Nanobody replacements against ribosomal protein uL24

The target is large ribosomal subunit protein uL24 from Spirochaetota: MKIRKNDEVIVVSGSDKGRRGKVLRVFPAKERVLVQGVNLIKKTVKKNQEYPNGTILEKEASIHISNVMLFCPKLNKGVRVEFFVDNEGNKKRKAKGSDYIFE

The starting nanobody, numbered sequentially along its chain: QVQLQESGGGLVQAGGSLRLSCAASGTTSDIYSMGWYRQAPGKERELVAGIDFLDVINYADSVKSRFTISRDNAKNTVYLQMNSLKPEDTAVYYCAAVLFGRDMETYWGQGTQVTVSS

The predicted pose of the binder on its target:
Amino acid sequence: MKIRKNDEVIVVSGSDKGRRGKVLRVFPAKERVLVQGVNLIKKTVKKNQEYPNGTILEKEASIHISNVMLFCPKLNKGVRVEFFVDNEGNKKRKAKGSDYIFE
Amino acid sequence: QVQLQESGGGLVQAGGSLRLSCAASGTTSDIYSMGWYRQAPGKERELVAGIDFLDVINYADSVKSRFTISRDNAKNTVYLQMNSLKPEDTAVYYCAAVLFGRDMETYWGQGTQVTVSS
Repeated sequence: MKIRKNDEVIVVSGSDKGRRGKVLRVFPAKERVLVQGVNLIKKTVKKNQEYPNGTILEKEASIHISNVMLFCPKLNKGVRVEFFVDNEGNKKRKAKGSDYIFE
Repeated sequence: QVQLQESGGGLVQAGGSLRLSCAASGTTSDIYSMGWYRQAPGKERELVAGIDFLDVINYADSVKSRFTISRDNAKNTVYLQMNSLKPEDTAVYYCAAVLFGRDMETYWGQGTQVTVSS
């Protein structure tokens, strides 16, 4: 999967188009991710020790990976990536059209 | 299509200041971000400062605290205030606009020379 936890991504479609955020979680089987500050929904929290009267919290809902691109800080934009294998056999992600390599 | 017009470059002594301007025209509603890059002789073009459509700002570490990027209310013109200039800031400065889209295409200005003498 091209997108990993802690990557910075940019939303390329939908109501959050143009927003940037850190990937909080990846769901590989569903091809979805949680992105900080993106696709916020209201979730009712029933009474508990922290919220004795219950509450409504905002939480990220997942979005499909087709709706995001990796953000390249060198180019200050979203980019597509290419995979390559380095001399040590490690799979790396390179920004298409640049020498920038993602961690 | 977007066209970019830079202005404000020139020769300045070390410790001095310059302000660059970049005006965008054409299909400006599709602009995701605008910014400044620079290229010194024999070096690769590098990001100096960028500002996106939500006013999120990025600076290169080498210019942080000395340079300030800003945008007018119409968001079609960006400025780069360059303070405490050093000889290593000497370069051609390019305005860039990144458009929304499948490939997030980048449009470049013609460049403006900034020369900082010691």

All structures and binding effects here are model predictions, and experiments might show something different.

Mutant 1. What happens when the starting nanobody, the first incumbent, takes Tyr32→Arg in CDR1 and Phe100→Gly in CDR3?

Result: Predicted affinity decreases. Tyr32 lies against target Ile10 and Gly18, and Phe100 against target Lys17 and Gly18. The mutant cannot be placed reliably. Glycine has no side chain, so target Gly18 leaves room for flat rings to approach the backbone, and removing both rings probably gives up that fit.

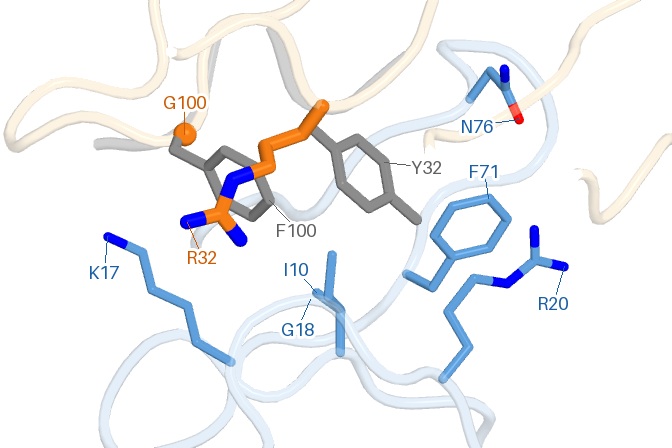
Tyr32→Arg and Phe100→Gly overlaid on the incumbent's pose near target Ile10, Lys17 and Gly18, with old side chains gray, new ones orange and target residues blue. Only one of the repeated predictions is pictured each time, with dashes for its possible hydrogen bonds; the text follows the consensus of the predictions, so the two can differ.

Mutant 2. How does the binder fare with Asn58→Trp in CDR2 and Met104→Gln in CDR3?

Result: It is a poorer predicted binder. Asn58 hydrogen-bonds to target Asn76. Met104 rests against target Ile10, Met69, Lys77 and Gly78, and its backbone hydrogen-bonds to Lys77. The mutant's position is uncertain. A polar amide may suit that largely nonpolar patch badly, though the bulky tryptophan could also be responsible.

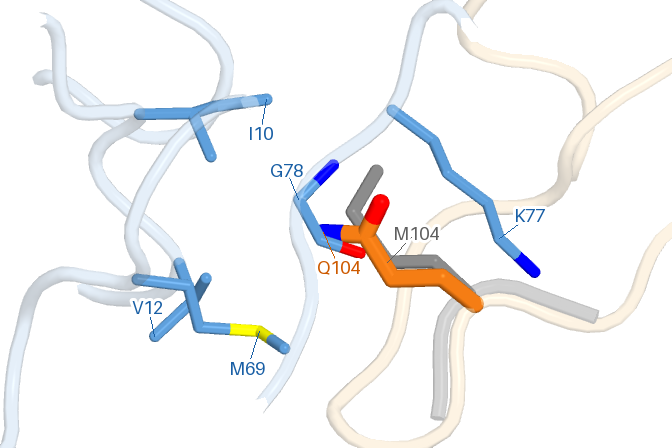
Met104→Gln overlaid on the incumbent's pose beside target Ile10, Met69, Lys77 and Gly78.

Mutant 3. What follows from Ser33→Asp in CDR1 with Val98→Ile in CDR3?

Result: The modelled interface deteriorates. In the incumbent, Ser33 only grazes target Asn76, while Val98 leans on target Lys77. No dependable arrangement emerges for the mutant. An added charge or an extra carbon may be hard to accommodate here, but the old contacts do not say which.

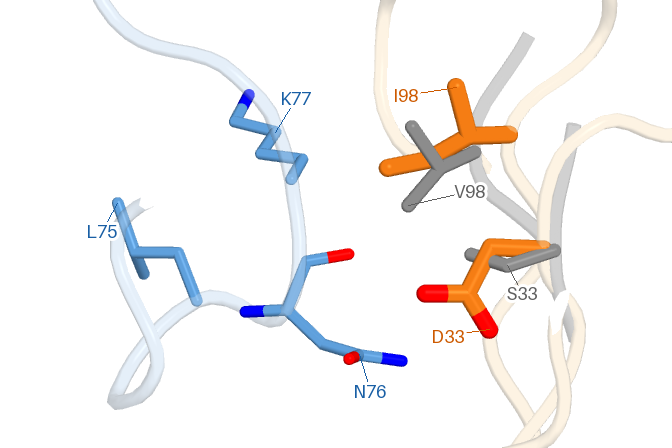
Ser33→Asp and Val98→Ile overlaid on the incumbent's pose near target Asn76 and Lys77.

Mutant 4. What is the effect of Asp52→Asn in CDR2 and Met104→Phe in CDR3?

Result: Predicted affinity falls, and the binding mode becomes unclear. Asp52 has only marginal contact with target Arg20, whereas Met104 is closely engaged. Phenylalanine keeps position 104 hydrophobic, but a rigid ring may be unable to follow the surface between target Ile10 and Met69 as methionine does.

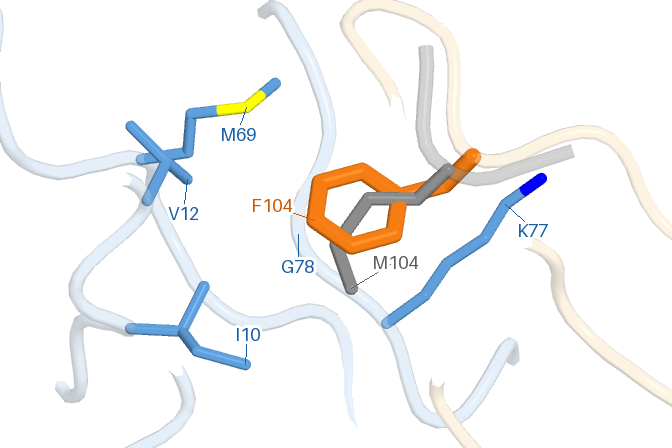
Met104→Phe beside target Ile10, Met69, Lys77 and Gly78.

Mutant 5. How do the neighboring CDR3 replacements Asp103→Glu and Met104→Tyr perform?

Result: They make a poorer predicted binder. Asp103 forms a salt bridge with target Arg80. Glutamate keeps the charge but carries it farther out, while tyrosine puts another ring in methionine's place. Either could disturb the loop's fit, and the mutant finds no convincing placement.

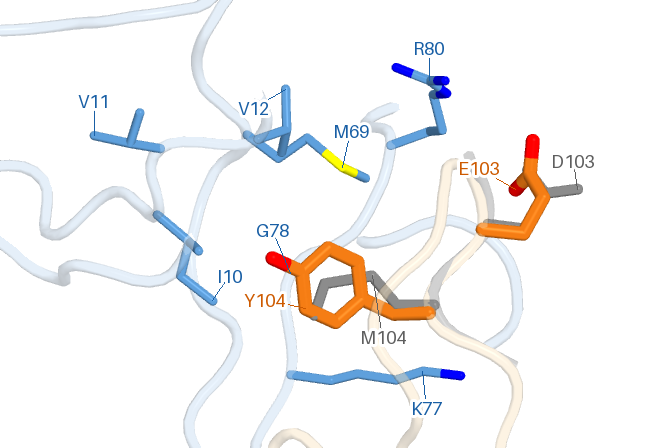
Asp103→Glu and Met104→Tyr near target Ile10, Met69 and Arg80.

Mutant 6. What do Asp52→Thr and Phe53→Ile, both in CDR2, do to the complex?

Result: The modelled interface improves greatly, and this mutant becomes the incumbent. Thr52 has no consistent target contact, and Ile53 merely brushes target Lys17 where phenylalanine lay against Gly18. The gains are elsewhere: binder Leu54 now reaches target Gly18, and binder Phe100 reaches target Val12.

In the framework, Tyr37 loses a hydrogen bond to the backbone of target Leu75, but Glu44 is no longer near the like charge of target Asp99. The pair may let the nanobody settle more comfortably, although neither replacement can be credited alone.

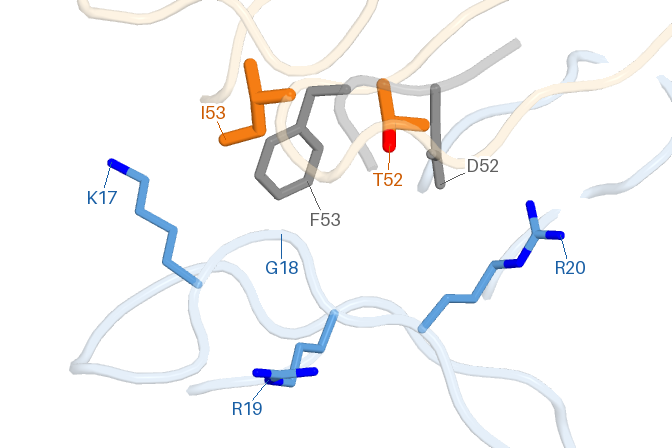
Asp52→Thr and Phe53→Ile beside target Lys17, Gly18, Arg19 and Arg20.

Mutant 7. With Thr52 and Ile53 in place, what comes of Leu54→Phe in CDR2 and Arg102→Lys in CDR3?

Result: Predicted affinity decreases sharply. Leu54 sits against target Gly18 and Arg19, and Arg102 touches target Arg80 despite their shared positive charge. The mutant has no trustworthy pose. Lysine leaves the repulsion unresolved, and a ring at 54 may be too bulky.

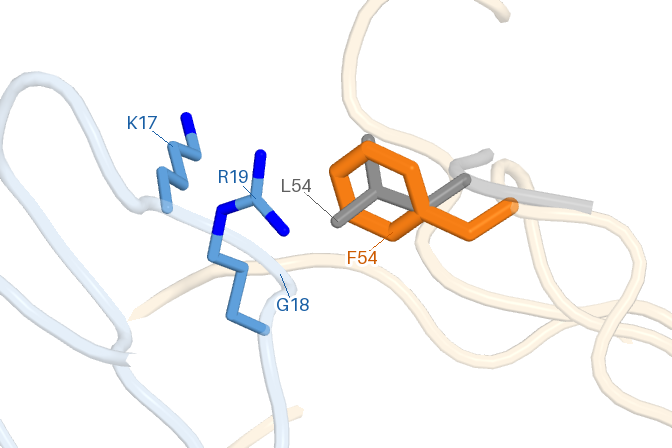
Leu54→Phe beside target Lys17, Gly18 and Arg19.

Mutant 8. How does the incumbent respond to Tyr32→Asn with Leu54→Ile?

Result: It becomes a far poorer predicted binder, with no well-defined placement. Asparagine is too small and polar to reproduce tyrosine's cover over target Ile10 and Gly18. Isoleucine matches leucine in size but branches nearer the backbone, which may hinder its approach to target Gly18 and Arg19.

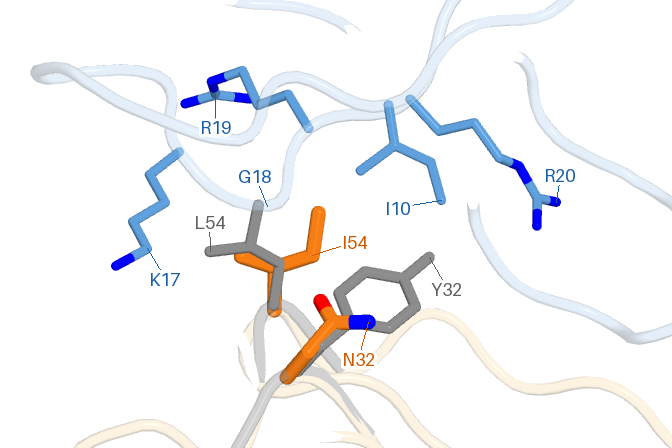
Tyr32→Asn and Leu54→Ile overlaid on the incumbent's pose near target Ile10, Gly18 and Arg19.

Mutant 9. What happens with Leu54→His and Phe100→Glu?

Result: The modelled interface deteriorates severely, and the pose is unresolved. Phe100 spans target Val12, Lys17 and Gly18. Glutamate might seem a natural partner for the lysine, but it sacrifices a broad nonpolar face. Histidine also brings a ring to position 54, so the cause may be shared.

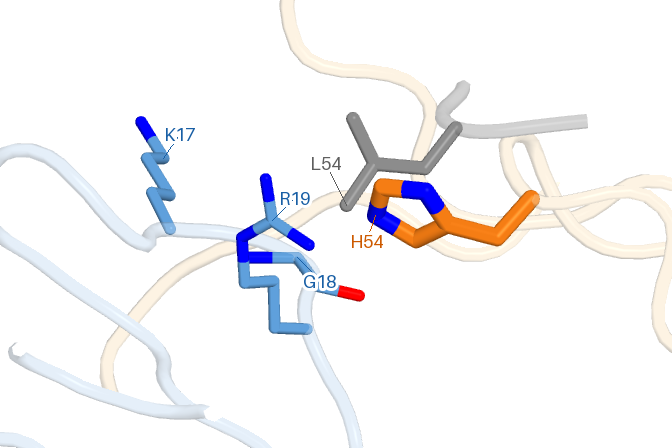
Leu54→His beside target Lys17, Gly18 and Arg19.

Mutant 10. What is the effect of Leu54→Gln together with Arg102→Glu?

Result: Predicted affinity is essentially unchanged, and the incumbent stays. Gln54 keeps leucine's contacts with target Gly18 and Arg19 and adds a hydrogen bond to the backbone of target Lys17. Glu102 turns the repulsion with target Arg80 into a salt bridge. These contacts look favorable yet bring no net gain, perhaps because polar groups must give up water to form them.

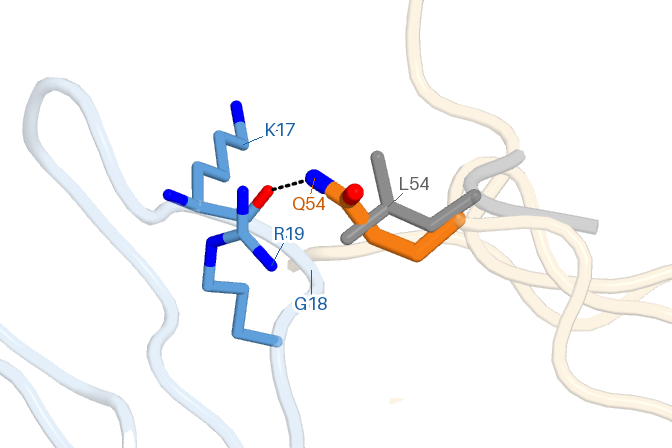
Leu54→Gln beside target Lys17, Gly18 and Arg19.

Mutant 11. How does CDR3 respond to Val98→Asn and Met104→Phe?

Result: The mutant is a much poorer predicted binder and cannot be positioned with confidence. Val98 offers a nonpolar surface to target Lys77, whose long carbon chain can use one, and asparagine makes that surface polar. Met104, here against target Met69 and Gly78, again gives way to a ring. A second loss with Phe104 casts suspicion on it without isolating it.

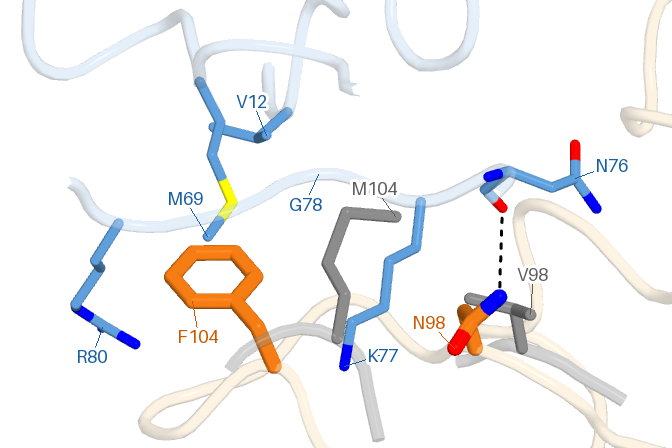
Val98→Asn and Met104→Phe near target Met69, Lys77 and Gly78.

Mutant 12. What follows from Leu54→Met in CDR2 and Thr106→Asp in CDR3?

Result: Predicted affinity increases, and both replacements pass into the new incumbent. Thr106 only skims target Lys77, but Asp106 forms a salt bridge with it. Met54 preserves the contacts with target Gly18 and Arg19. Binder Ile53 also closes onto target Gly18, and binder Met104 onto target Lys77. The salt bridge is a plausible source of the gain, though flexible methionine may contribute.

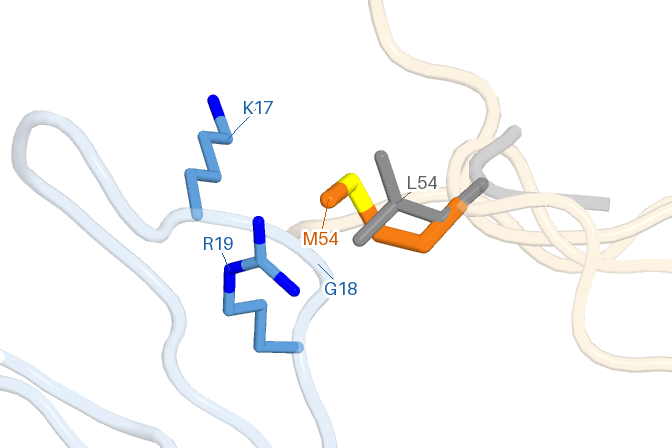
Leu54→Met beside target Lys17, Gly18 and Arg19.

Mutant 13. On this background, how do Tyr32→Thr and Val98→Ile fare?

Result: The modelled interface deteriorates greatly, leaving no reliable pose. Threonine probably cannot span target Ile10 and Gly18 as tyrosine does. Isoleucine, present in a losing pair for the second time, may also crowd the contact with target Lys77.

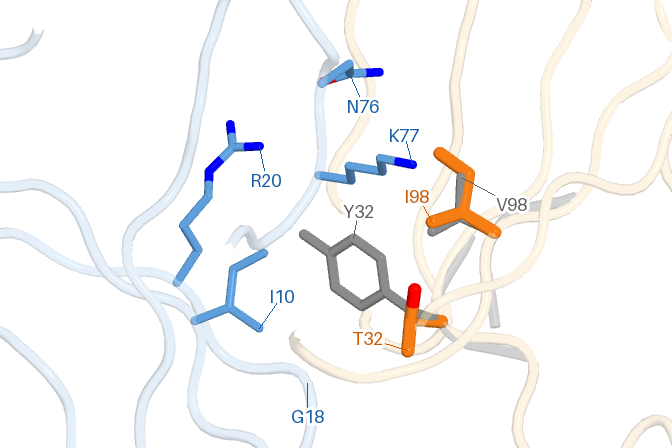
Tyr32→Thr and Val98→Ile overlaid on the incumbent's pose near target Ile10, Gly18 and Lys77.

Mutant 14. What do Tyr32→Ala and Asp103→Tyr do?

Result: Predicted affinity drops steeply, and the mutant's placement is in doubt. Alanine strips away the ring covering target Ile10 and Gly18, while tyrosine at 103 has no negative charge to offer target Arg80. The pair gives up two different kinds of contact, and either loss could matter.

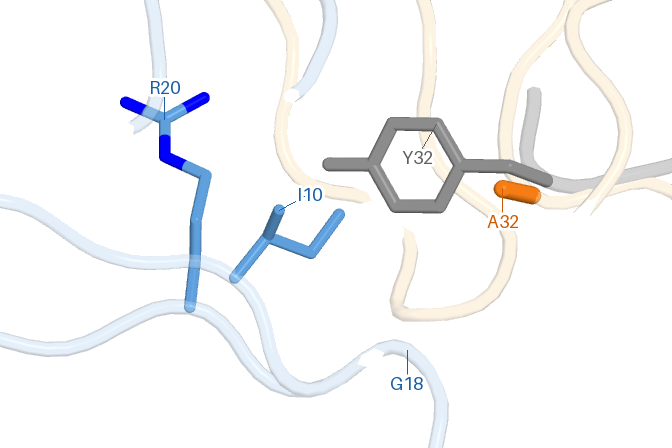
Tyr32→Ala beside target Ile10, Gly18 and Arg20.

Mutant 15. What comes of Arg102→Asn with Asp103→Gly?

Result: This is a far poorer predicted binder. Asn102 removes the like-charge pairing with target Arg80 but scarcely reaches that residue. Gly103 loses the salt bridge and keeps only faint contact with target Met69, Gly78 and Arg80. Relief from repulsion apparently cannot pay for losing the acid, and glycine may also loosen the loop.

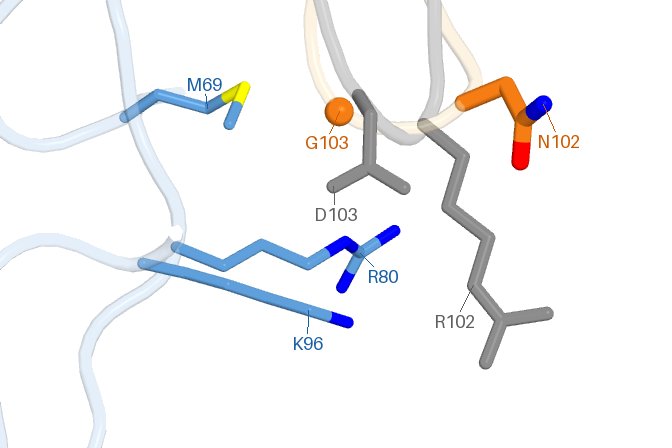
Arg102→Asn and Asp103→Gly near target Met69, Arg80 and Lys96.

Mutant 16. What happens when Ile53→Phe, a return to the starting residue, accompanies Asp103→Glu?

Result: Predicted affinity decreases greatly. Phe53 touches target Gly18, as isoleucine does. Glu103 lies against both target Arg80 and Lys96 and forms salt bridges with each, where aspartate bridges only to Arg80. However, the nanobody shifts, and its Met104 loses side-chain contact with target Ile10 and Lys77. The extra salt bridge seems not to offset that lost packing, and either replacement could drive the shift.

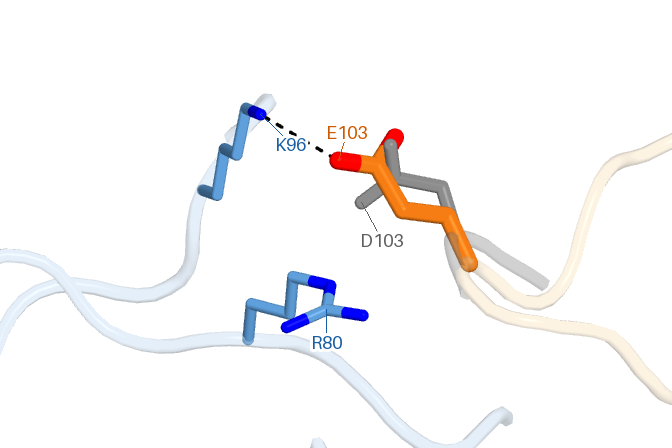
Asp103→Glu beside target Arg80 and Lys96.

Mutant 17. How does the binder fare with Tyr32→Lys and Asp106→Glu?

Result: The modelled interface suffers a large deterioration, and no clear binding mode remains. Lysine swaps the ring on target Ile10 and Gly18 for a positive charge near a surface already rich in them. Glutamate could in principle still pair with target Lys77, so position 32 is the likelier cause.

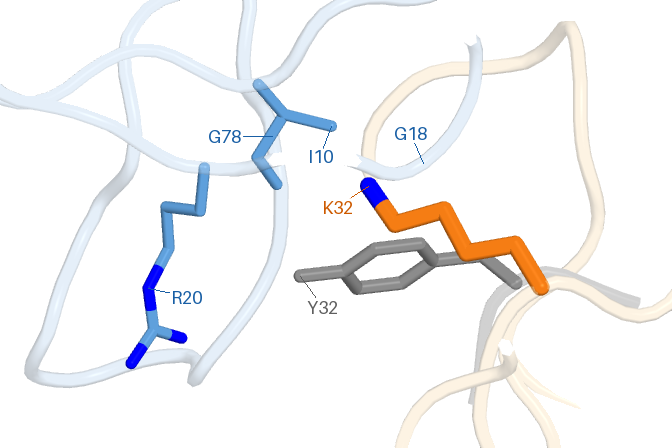
Tyr32→Lys overlaid on the incumbent's pose near target Ile10, Gly18 and Arg20.

Mutant 18. What is the effect of Val56→Leu and Asn58→Gly in CDR2?

Result: The mutant is a better predicted binder and takes over as incumbent. Val56 hardly reaches target Arg20, whereas the longer Leu56 rests against it. Asn58 has by now only a slight contact with target Asn76, so glycine, which makes no lasting contact, gives up little. Binder Arg102 also gains packing against target Arg80. Leucine's reach may explain the improvement, though it is not tested alone.

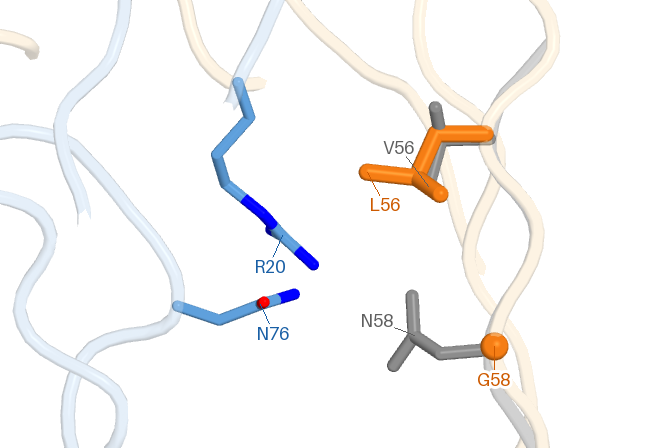
Val56→Leu and Asn58→Gly near target Arg20 and Asn76.

Mutant 18 is the best design overall, a far better predicted binder than the start, with a confidently modelled interface. It carries Asp52→Thr, Phe53→Ile, Leu54→Met, Val56→Leu, Asn58→Gly and Thr106→Asp.

Its sequence is: QVQLQESGGGLVQAGGSLRLSCAASGTTSDIYSMGWYRQAPGKERELVAGITIMDLIGYADSVKSRFTISRDNAKNTVYLQMNSLKPEDTAVYYCAAVLFGRDMEDYWGQGTQVTVSS

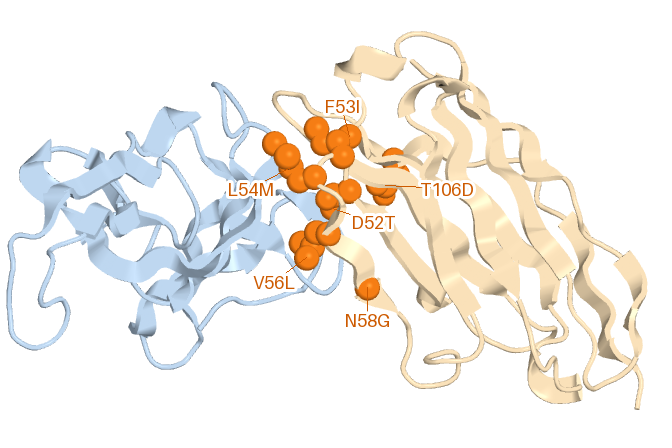
The whole final complex, with the target pale blue, the binder pale orange and side chains that differ from the start as orange spheres.

What does this target want from a binder? Since every replacement comes in a pair, preferences at single positions are inferences. The predictions favor nonpolar cover around target Gly18, with aromatic rings at binder positions 32 and 100 extending to target Ile10 and Val12. In CDR2, they favor Ile53 alongside Thr52, a flexible chain such as methionine at 54 against target Gly18 and Arg19, and Leu56 reaching target Arg20, alongside Gly58.

In CDR3, they favor compact Val98 against target Lys77 and pliable Met104 across target Ile10, Met69, Lys77 and Gly78. On either side of that methionine, short acids suit the target's positive charges: Asp103 for Arg80 and Asp106 for Lys77. Position 102 appears more tolerant, accommodating arginine or glutamate.

The predictions disfavor removing the rings at 32 and 100, putting a ring or isoleucine at 54, replacing Val98 or Met104, and removing or lengthening the acid at 103. Added salt bridges accompany a predicted gain here only when the surrounding packing is preserved, and even then they do not guarantee one.